The target is a bacterial polyphosphate kinase N-terminal domain-containing protein: MDTTSLSLDKIGKSTGSLMESPLINRELSWIEFNSRVLDEALDPSQPLLERLKFLAIFSTNLDEFFMVRVSGLREQLEANPMMLSPDGLTPVSQLKRISERLRQLTELQMRCLIRQVLPGLEEHGVHIIPYGKPQGKAERRAARIFQ

Our starting binder is an antibody Fv: VH: QVQLVQSGAEVKKPGSSVKVSCKASGGTISSLNISWVRQAPGQGLEWMGWIAPVLRTINYAQKFQGRVIITADESSNTAYMELNSLKSEDTAVYYCAKFVLILHLPTLQLEKDAFDIWGQGTMVTVSS VL: DIVLTQTPLSLPVSLGDQASISCRSSQSLLNSNGNNSLHWYLQKPGQSPKLLIYKASNRASGVPDRFSGSGSGTDFTLKISRVEAEDLGVYFCSQNDFYSPTTFGAGTKLELK

Predicted starting complex, target first:
């Protein structure tokens, strides 16, 4: 549950979302929360197929983030570019910070996939075919990332 | 080149158990995916189950659930199939066969490929 | 389970004949990646099965070009253009879909008249 007002009880009771204060950027906080999914894939003690599942989950979450939250920020930029988020950021500033952080995370994702997970799967009796016929919008975005 | 060499023929009494081995050479057993298939005399082929160590998965055919145990032992480089509570109907040649898993990107869909390498077979005879 | 129906169950031939074996599946074997999970094996007397054709139409390594596989979805055919003595034995079709138990057809015995 996200809150529009700060309280100590709400800070202590927040689950799923890290939005506990109107002074915290919701979009950037979402990105950091979802980076924990990527952390599971980066953990070499996880089974290779589980690491692959976490890489895929991160991509799916990112697609939803782009479709809902980034799209909303782009519409706001066109309609009211001076409107500030509760933490004082313009739509342009939020989009810039989002882009920079996601570039870093997707680079880590791609390095993990290409350099660790896929080679490991090939060694363990799994043959990798790098393309297929995507069935939906989320799958087409994942294909772009893995290329 | 991977090869699968199975243990020798066995004669068993009803109610007993048999454990057939399938030793790999030219590859590490923990990196192979193994199905077990049997063939009663003069009959067709019947799938019993498979093990895929990379998936940490062992699947049994429903007919054999509760009677069959499929394992792989890295130290001996050998897969095993144990069939318990033997009946005369279990008289058959038992095969191990290797397959490759195929992972499709970006969908992450899995396929099993054909059985490209088969063991030589192990005759198990169940008689009183 | 996916049922595979082979016809005929026995196929008497003379050497040099063309032979044709049918395998019909109770469900489509064409997956979303464009592959049919249908394979053909030959078992010669006293031997283990050997892979002939994988994914409906691809010859395995070392398989002569007189063998060809065709079909998609539910209806598949194995053809031998000119039967030779080493081709005698039992032919099995098999499906190996990842999400289903592996199944086999009942087999077709290719034998001399």
């Amino acid at each position: 549950m996200d809150t529009t007002s700060l309280s100590l009880d709400k800070i202590g009771k927040s689950t799923g979302s890290l939005m506990e204060s109107p002074l915290i950027n919701r979009e950037l906080s979402w990105i950091e929360f979802n980076s924990r999914v990527l952390d599971e894939a980066l953990d070499p003690s996880q089974p290779l197929l589980e690491r692959l599942k976490f890489l895929a989950i991160f991509s799916t979450n990112l697609d939803e983030f782009f479709m809902v939250r980034v799209s909303g920020l782009r519409e706001q930029l066109e309609a009211n570019p001076m409107m500030l988020s509760p933490d004082g950021l313009t739509p342009v500033s939020q989009l810039k910070r989002i882009s920079e952080r996601l570039r870093q995370l997707t680079e880590l994702q791609m390095r993990c996939l290409i350099r660790q997970v896929l080679p490991g799967l090939e060694e363990h009796g799994v043959h990798i075919i790098p393309y297929g016929k995507p069935q939906g919008k989320a799958e087409r975005r994942a294909a772009r990332i893995f290329q | 080149q991977v090869q699968l060499v199975q243990s020798g023929a066995e004669v068993k009494k009803p109610g007993s158990s048999v454990k057939v081995s399938c030793k790999a050479s030219g590859g590490t057993i923990s990196s192979l995916n193994i199905s077990w298939v049997r063939q009663a005399p003069g009959q067709g082929l019947e799938w019993m189950g498979w093990i895929a160590p990379v998936l940490r998965t062992i699947n049994y055919a429903q007919k054999f659930q509760g009677r069959v145990i499929i394992t792989a032992d890295e130290s001996s480089n050998t897969a095993y199939m144990e069939l318990n509570s033997l009946k005369s109907e279990d008289t058959a040649v038992y095969y191990c066969a290797k397959f490759v898993l195929i992972l499709h990107l970006p969908t992450l869909q899995l396929e099993k490929d054909a059985f490209d390498i088969w063991g030589q077979g192990t005759m198990v005879t169940v008689s009183s | 389970d996916i049922v595979l129906t082979q016809t005929p169950l026995s196929l008497p031939v003379s050497l040099g004949d063309q032979a044709s074996i049918s395998c019909r599946s109770s469900q489509s074997l064409l997956n979303s990646n464009g592959n049919n999970s249908l394979h053909w094996y030959l078992q010669k007397p006293g031997q283990s099965p050997k892979l002939l054709i994988y994914k409906a139409s691809n010859r395995a390594s070392g398989v002569p070009d007189r063998f060809s596989g065709s079909g998609s979805g539910t209806d598949f055919t194995l053809k031998i253009s000119r039967v030779e003595a080493e081709d005698l034995g039992v032919y099995f079709c098999s499906q190996n879909d990842f999400y289903s138990p592996t199944t086999f057809g009942a087999g077709t015995k290719l034998e001399l008249k």

The site combines a strand, Val126 to Ile129, its flanking loops, and helical residues including Leu49, Leu52, Leu118, Glu123 and His124. Binder residues carry H: or L: for the heavy or light chain, numbered sequentially along each; unprefixed residues are the target's. Every structure and binding effect here is computed, and none is measured.

We begin with H:Ser30Gly + H:His104Trp. The starting design has no reliable pose, so we cannot say what the old residues touch. Following these substitutions, predicted binding is enhanced, and this becomes the current lead. H:Trp104, in CDR-H3, lies against Ile129 and Tyr131, while H:Gly30, in CDR-H1, grazes His124. The broad indole plausibly covers more nonpolar surface, though the two changes are not separated.

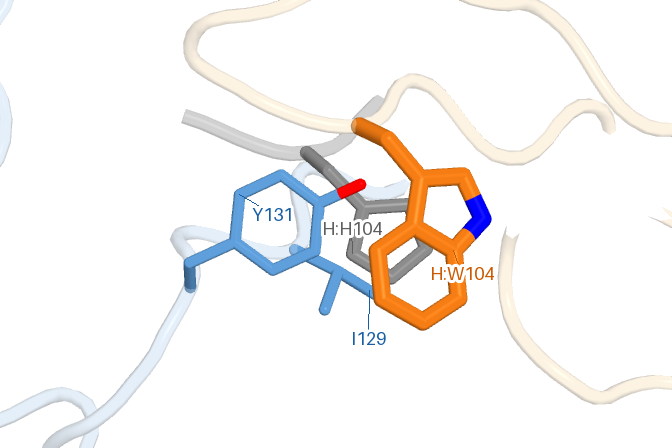
H:His104Trp beside Ile129 and Tyr131, with the old side chain gray, the new one orange and target residues blue. The close-ups each come from a single predicted structure, whose polar contacts are dashed; the text follows the consensus of the predictions, so the two can differ.

Next comes H:Ser31Lys + H:Pro106Glu. The serine touches His124 and hydrogen-bonds to the backbone of Glu123 and Gly125; the proline rests on Tyr131. Should the binder carry both, its affinity is predicted to rise, so we keep them. H:Lys31 trades those hydrogen bonds for a salt bridge with Glu123, a likely source of the gain. H:Glu106 makes only glancing contact, but neighboring H:Leu105 gains packing on Leu52 and Pro130 while losing a backbone bond to Tyr131.

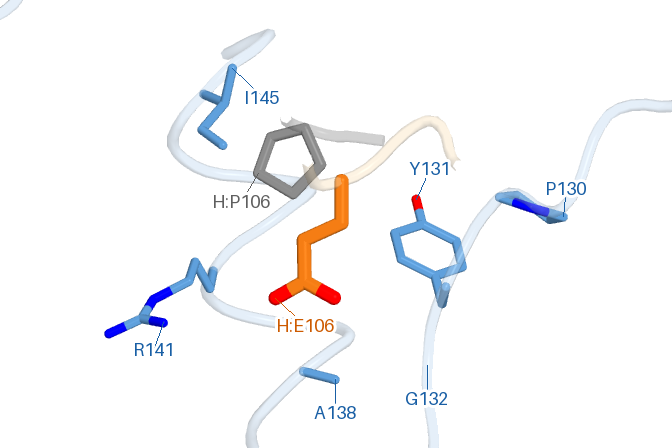
H:Pro106Glu with Pro130, Tyr131, Gly132 and Ile145.

Now take H:Arg56Glu + H:Val100Asp + L:Ser32Asn. The arginine, in CDR-H2, contacts Pro47 and hydrogen-bonds to the Ser45 backbone. The valine brushes Gly125 and His127, and the serine has no lasting contact. Against the target, this variant is predicted to perform worse than the current lead. H:Glu56 loses the Ser45 bond, H:Asp100 gains one to His127, and L:Asn32 stays clear. That exchange does not obviously explain the decline.

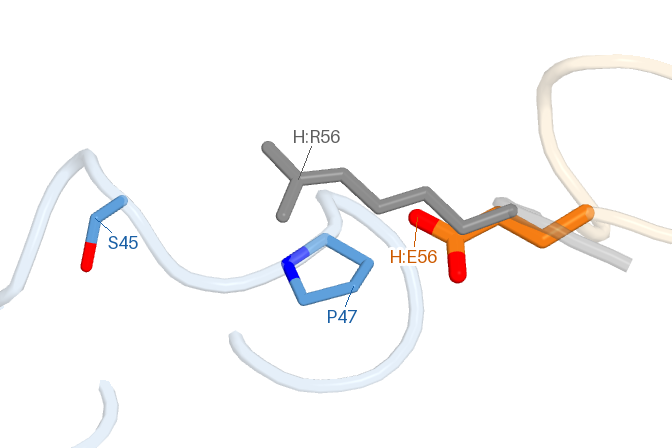
H:Arg56Glu near Ser45 and Pro47.

We turn to CDR-H3 with H:Leu103Glu + H:Leu105Gln + H:Glu106Asp + H:Leu110Phe. H:Leu103 and H:Leu105 pair with the target strand through their backbones, and between them cover Leu52, Leu118, Ile128, Pro130 and Phe146. The other two residues touch only lightly. Following these changes, predicted binding is sharply reduced, and no dependable pose remains. The likeliest cost is placing polar groups, which are expensive to strip of water, against a hydrophobic patch.

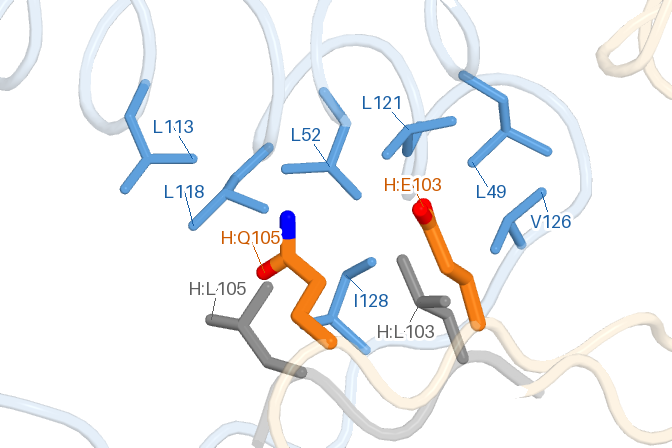
H:Leu103Glu and H:Leu105Gln, laid onto the earlier pose, near Leu52, Leu118 and Ile128.

The next step is H:Gly30Ser + L:Thr102Ile. The glycine skims His124, and the threonine, in CDR-L3, has no stable contact. With this pair, affinity is expected to hold roughly steady, and the current lead stays. The contacts are unchanged too, suggesting that the glycine contributed little to the opening gain.

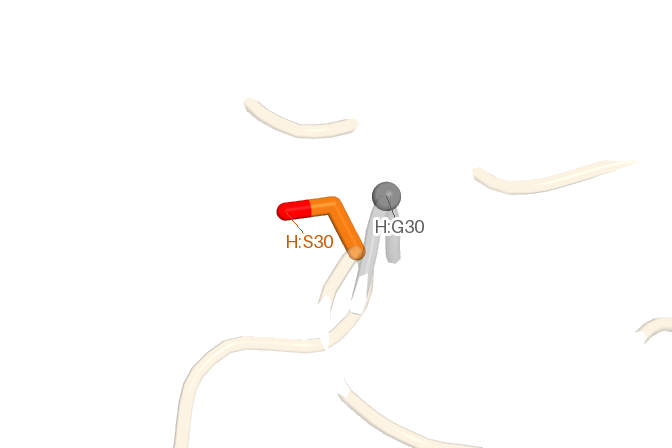
H:Gly30Ser, with no target residue close enough to be drawn.

Now we combine H:Gly30Ser + H:Val100Asp + H:Gln109Asp + L:Thr102Ile. The glycine and valine lightly touch the stretch from His124 to His127; the other two stand clear. This variant is predicted to outperform the current lead, and all four are carried forward. H:Asp100 settles against Gly125 and hydrogen-bonds to His127, although H:Asn33 loses its bond to the Gly125 backbone. A carboxylate suits a histidine partner, and the serine and isoleucine were neutral together. Still, H:Asp109 may contribute without touching, and H:Asp100 has also appeared in a losing combination.

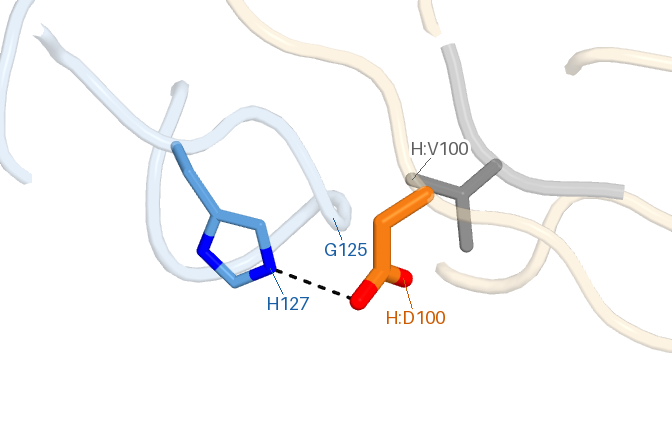
H:Val100Asp with Gly125 and His127.

Consider H:Glu106Gln + H:Thr107Asp + L:Asn33Leu + L:Gly34His. In the current lead, the glutamate forms a salt bridge with Arg144, and the others have no persistent contact. Following these substitutions, modelled binding is greatly reduced. H:Gln106 hydrogen-bonds to the Gly132 backbone, L:His34 bonds to Gln135, and L:Leu33 brushes Lys133. Losing the salt bridge may matter, but any of the four could share the blame.

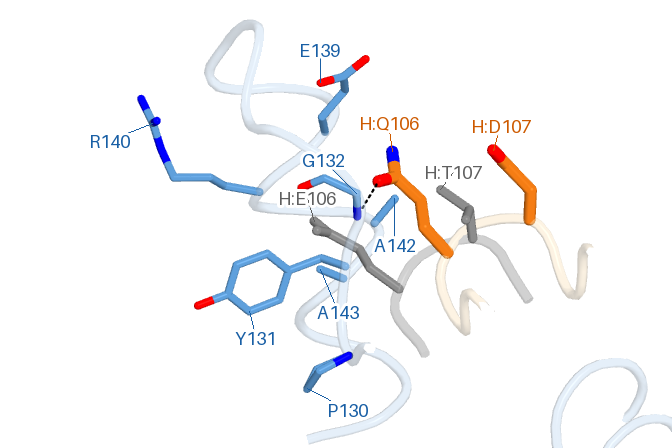
H:Glu106Gln and H:Thr107Asp amid Tyr131, Gly132, Glu139 and Arg140.

In CDR-L1, we try L:Ser32Glu + L:Gly34Ile, where neither old residue holds a contact. Should the binder carry them, its predicted affinity falls. L:Glu32 just reaches Gln135, and the isoleucine stays clear. Elsewhere, H:Asn33 regains its Gly125 bond while H:Val54 loses Val126. A branched residue in place of glycine might strain the loop, but the contacts give no clear answer.

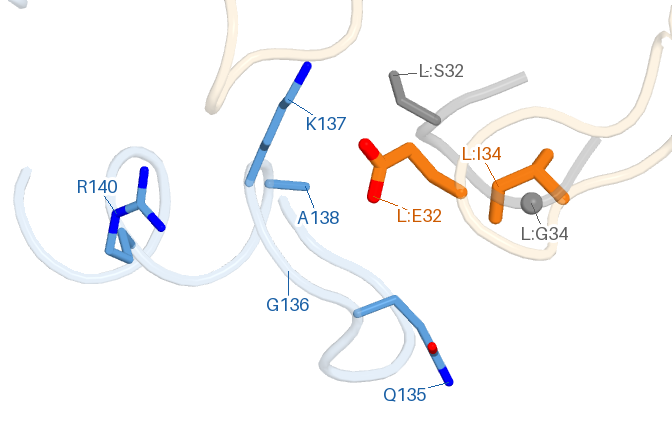
L:Ser32Glu and L:Gly34Ile near the target stretch from Gln135 to Arg140.

Next is H:Arg56Glu + H:Thr57Asp + H:Glu106Asp. The arginine now touches only Pro47, the threonine has no steady partner, and the glutamate pairs with Arg144. Against the target, this variant is predicted to do better, and it becomes the current lead. H:Glu56 keeps Pro47, and H:Asp57 stays clear. The shorter H:Asp106 gives up Arg144 to lie on Tyr131 and hydrogen-bond to the Gly132 backbone. So that salt bridge appears dispensable. H:Gln106 made a Gly132 bond in a losing variant, so added negative charge may be part of the explanation.

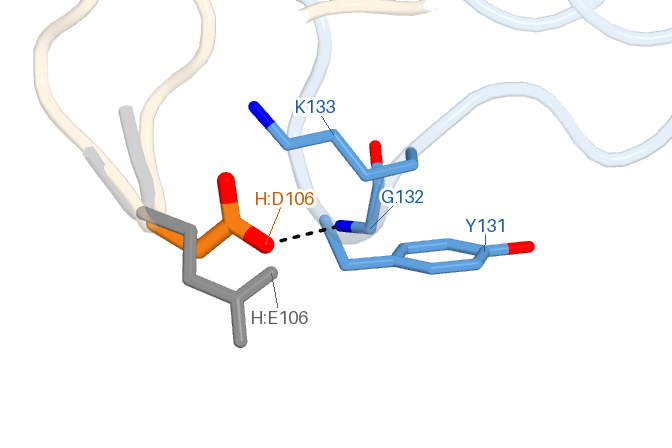
H:Glu106Asp with Tyr131, Gly132 and Lys133, the old binder laid onto the new pose.

We move to H:Leu55Ile + H:Asp100Ala + H:Ile102Met + L:Tyr54Phe. The leucine grazes Leu49, the aspartate bonds to His127, the isoleucine sits on Ile129, and the framework tyrosine has no lasting contact. Following these changes, predicted binding drops steeply. H:Ile55 presses closer to Leu49 and H:Met102 keeps Ile129, but alanine cannot supply the His127 hydrogen bond and also loses Gly125. This supports a role for H:Asp100 without isolating it.

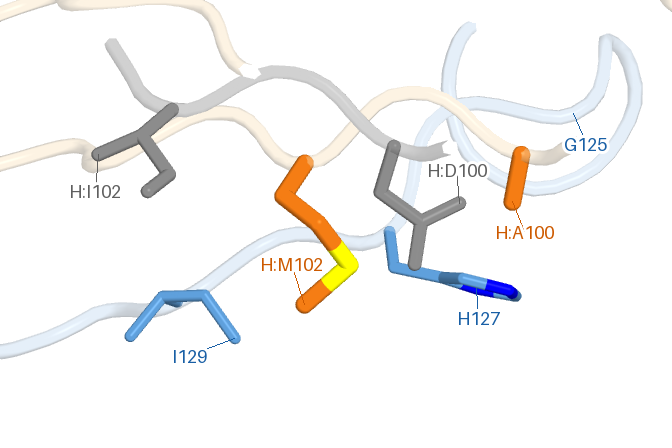
H:Asp100Ala and H:Ile102Met with Gly125, His127 and Ile129.

Now consider H:Val54Ile + H:Leu103Tyr + H:Leu105Val + H:Leu110Gly. The valine nestles among Leu49, His124 and Val126, H:Leu103 and H:Leu105 flank Ile128, and H:Leu110 skims Leu49. With these four, affinity is expected to fall a long way, and the binder has no trustworthy pose. Shape probably matters as well as hydrophobicity: tyrosine may crowd the patch, while valine may fall short of it.

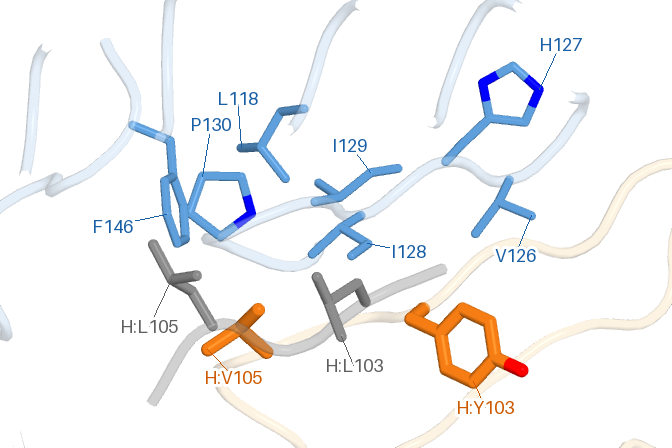
H:Leu103Tyr and H:Leu105Val near Leu118, Val126, Ile128 and Pro130.

The following step is H:Ser30Arg + H:Leu55Met + H:Leu108Arg. The first two old residues lightly touch His124 and Leu49, respectively, and H:Leu108 rests on Leu52. This variant is predicted to perform far worse than the current lead. The pose moves, and H:Arg30 forms a salt bridge with Glu123 while H:Lys31 loses its own. H:Met55 meets Leu49, and H:Arg108 leaves Leu52 for Ala56, Thr60 and Phe146. The new contacts seem to come at the expense of better ones.

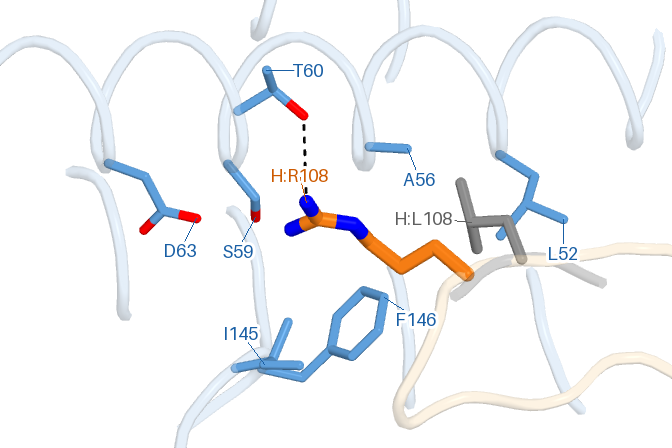
H:Leu108Arg near Leu52, Ala56, Thr60 and Phe146.

Then we have H:Asp106Lys + H:Leu108Phe + L:Tyr54Asp. The aspartate engages Tyr131 and Gly132, the leucine covers Leu52, and the tyrosine has no steady partner. Following these substitutions, computed binding is reduced. H:Phe108 keeps Leu52 and adds Lys53 and Phe146, while H:Lys106 keeps Tyr131 but loses the Gly132 bond. A positive charge may be unwelcome near Lys133, though the framework change could also hurt.

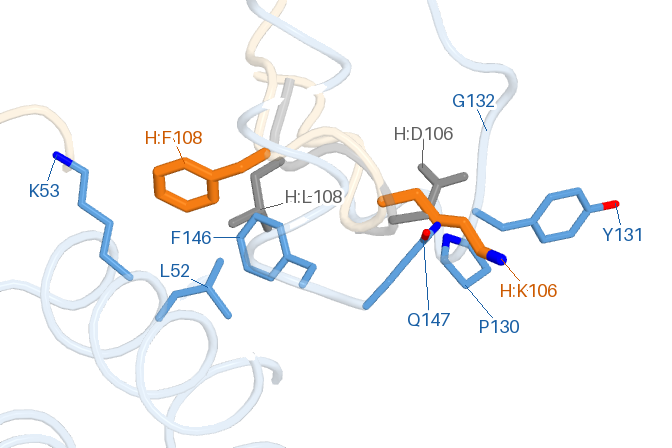
H:Asp106Lys and H:Leu108Phe with Leu52, Tyr131, Gly132 and Phe146, the old binder laid onto the new pose.

Take H:Asn33Pro + H:Val54Ile + H:Leu103Ile. The asparagine brushes His124 and Gly125, the valine contacts Leu49, His124 and Val126, and the leucine covers Leu52 and Ile128. Should the binder carry these, its predicted affinity falls sharply. H:Ile103 keeps the strand pairing but swaps Leu52 for Val126, and H:Ile54 additionally reaches Leu48 and Leu121. The binder shifts, losing contact between H:Leu105 and Leu118. Altered branching or extra bulk may unseat it, and proline may distort CDR-H1.

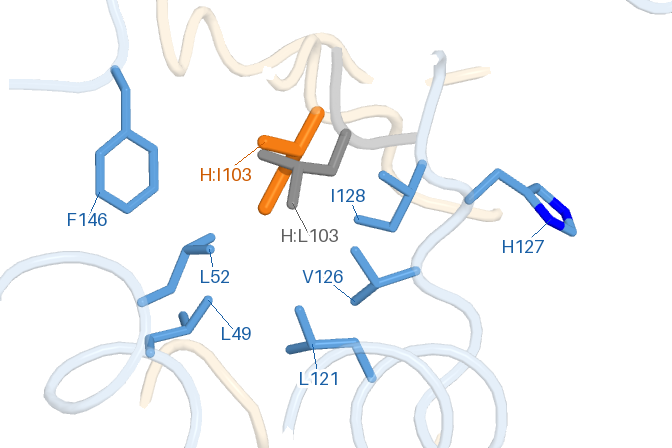
H:Leu103Ile among Leu52, Val126, His127 and Ile128.

Now we test H:Lys31Ser + H:Trp104His, restoring the starting residues. The lysine pairs with Glu123, and the tryptophan lies over Ile129 and Gly132. Against the target, this variant is predicted to fare worse than the current lead. H:Ser31 retains only His124, and H:His104 scarcely reaches Ile129. The salt bridge, the broad ring, or both therefore seem useful.

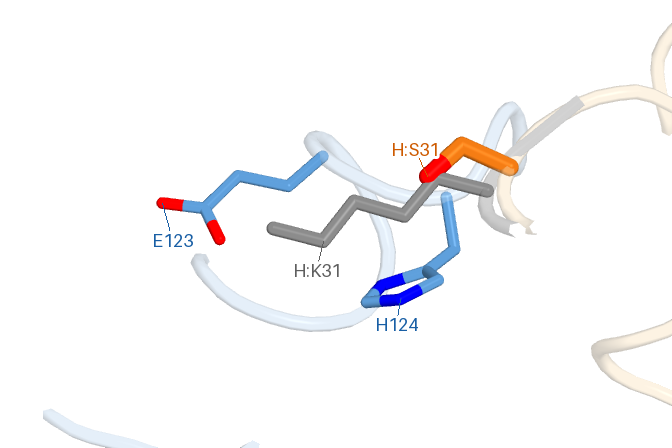
H:Lys31Ser with Glu123 and His124.

We also examine H:Leu101Ser + H:Leu110Tyr + H:Asp113Glu. H:Leu101 touches Val126 and makes backbone bonds with Gly125 and His127; the other two graze Leu49 and His127, respectively. Following these changes, predicted binding is much reduced. H:Ser101 keeps the same partners, H:Tyr110 reaches Ala143 and Ile145, and H:Glu113 bonds to His127, all in a displaced pose. The contacts alone do not explain the loss, though serine offers Val126 much less nonpolar surface.

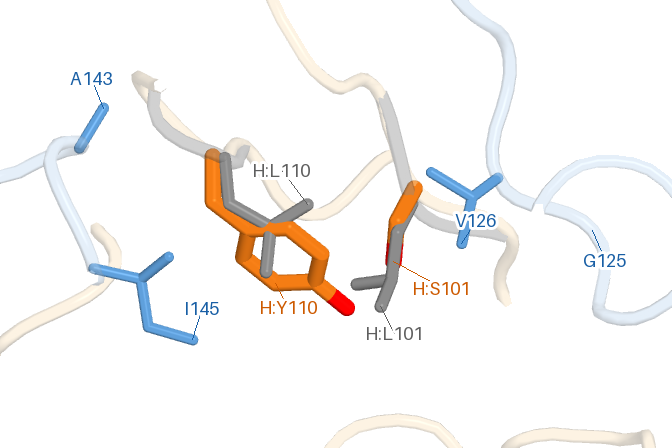
H:Leu101Ser and H:Leu110Tyr with Gly125, Val126, Ala143 and Ile145, the old binder laid onto the new pose.

The best design is thus the one produced by H:Arg56Glu + H:Thr57Asp + H:Glu106Asp. It has a confidently modelled interface and is predicted to bind far better than the start. Overall, it carries H:Ser31Lys + H:Arg56Glu + H:Thr57Asp + H:Val100Asp + H:His104Trp + H:Pro106Asp + H:Gln109Asp + L:Thr102Ile.

Here is its sequence: VH: QVQLVQSGAEVKKPGSSVKVSCKASGGTISKLNISWVRQAPGQGLEWMGWIAPVLEDINYAQKFQGRVIITADESSNTAYMELNSLKSEDTAVYYCAKFDLILWLDTLDLEKDAFDIWGQGTMVTVSS VL: DIVLTQTPLSLPVSLGDQASISCRSSQSLLNSNGNNSLHWYLQKPGQSPKLLIYKASNRASGVPDRFSGSGSGTDFTLKISRVEAEDLGVYFCSQNDFYSPITFGAGTKLELK

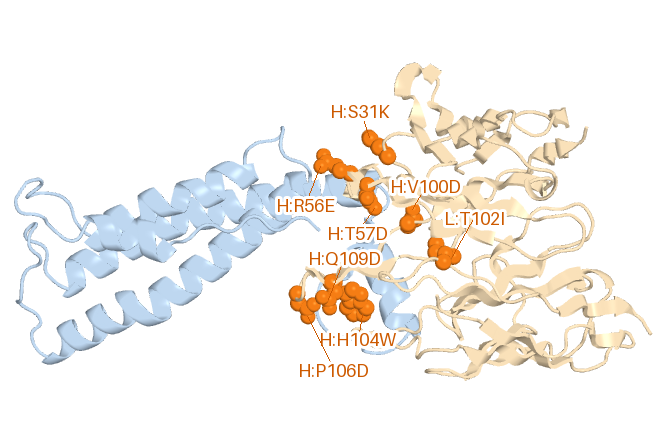
The whole final complex, target pale blue and binder pale orange, with side chains that differ from the start as orange spheres.

So what does this target want? The predictions favor a CDR-H3 that pairs backbone to backbone with the stretch from Gly125 to Ile129. They favor leucines at H:101, H:103, H:105 and H:108 to cover Val126, Ile128, Leu118 and Leu52, with H:Val54 alongside, and H:Ile102 and the broad H:Trp104 over Ile129. Around that core, they favor lysine at H:31 for Glu123, aspartate at H:100 for His127, and aspartate at H:106 beside Tyr131 and Gly132.

They disfavor polar or reshaped side chains in the leucine core, positive charge at H:106 or H:108, and extra contacts that displace the pose, while the light chain offers no demonstrated gain. Since substitutions always came in groups, these preferences for individual positions remain inferences.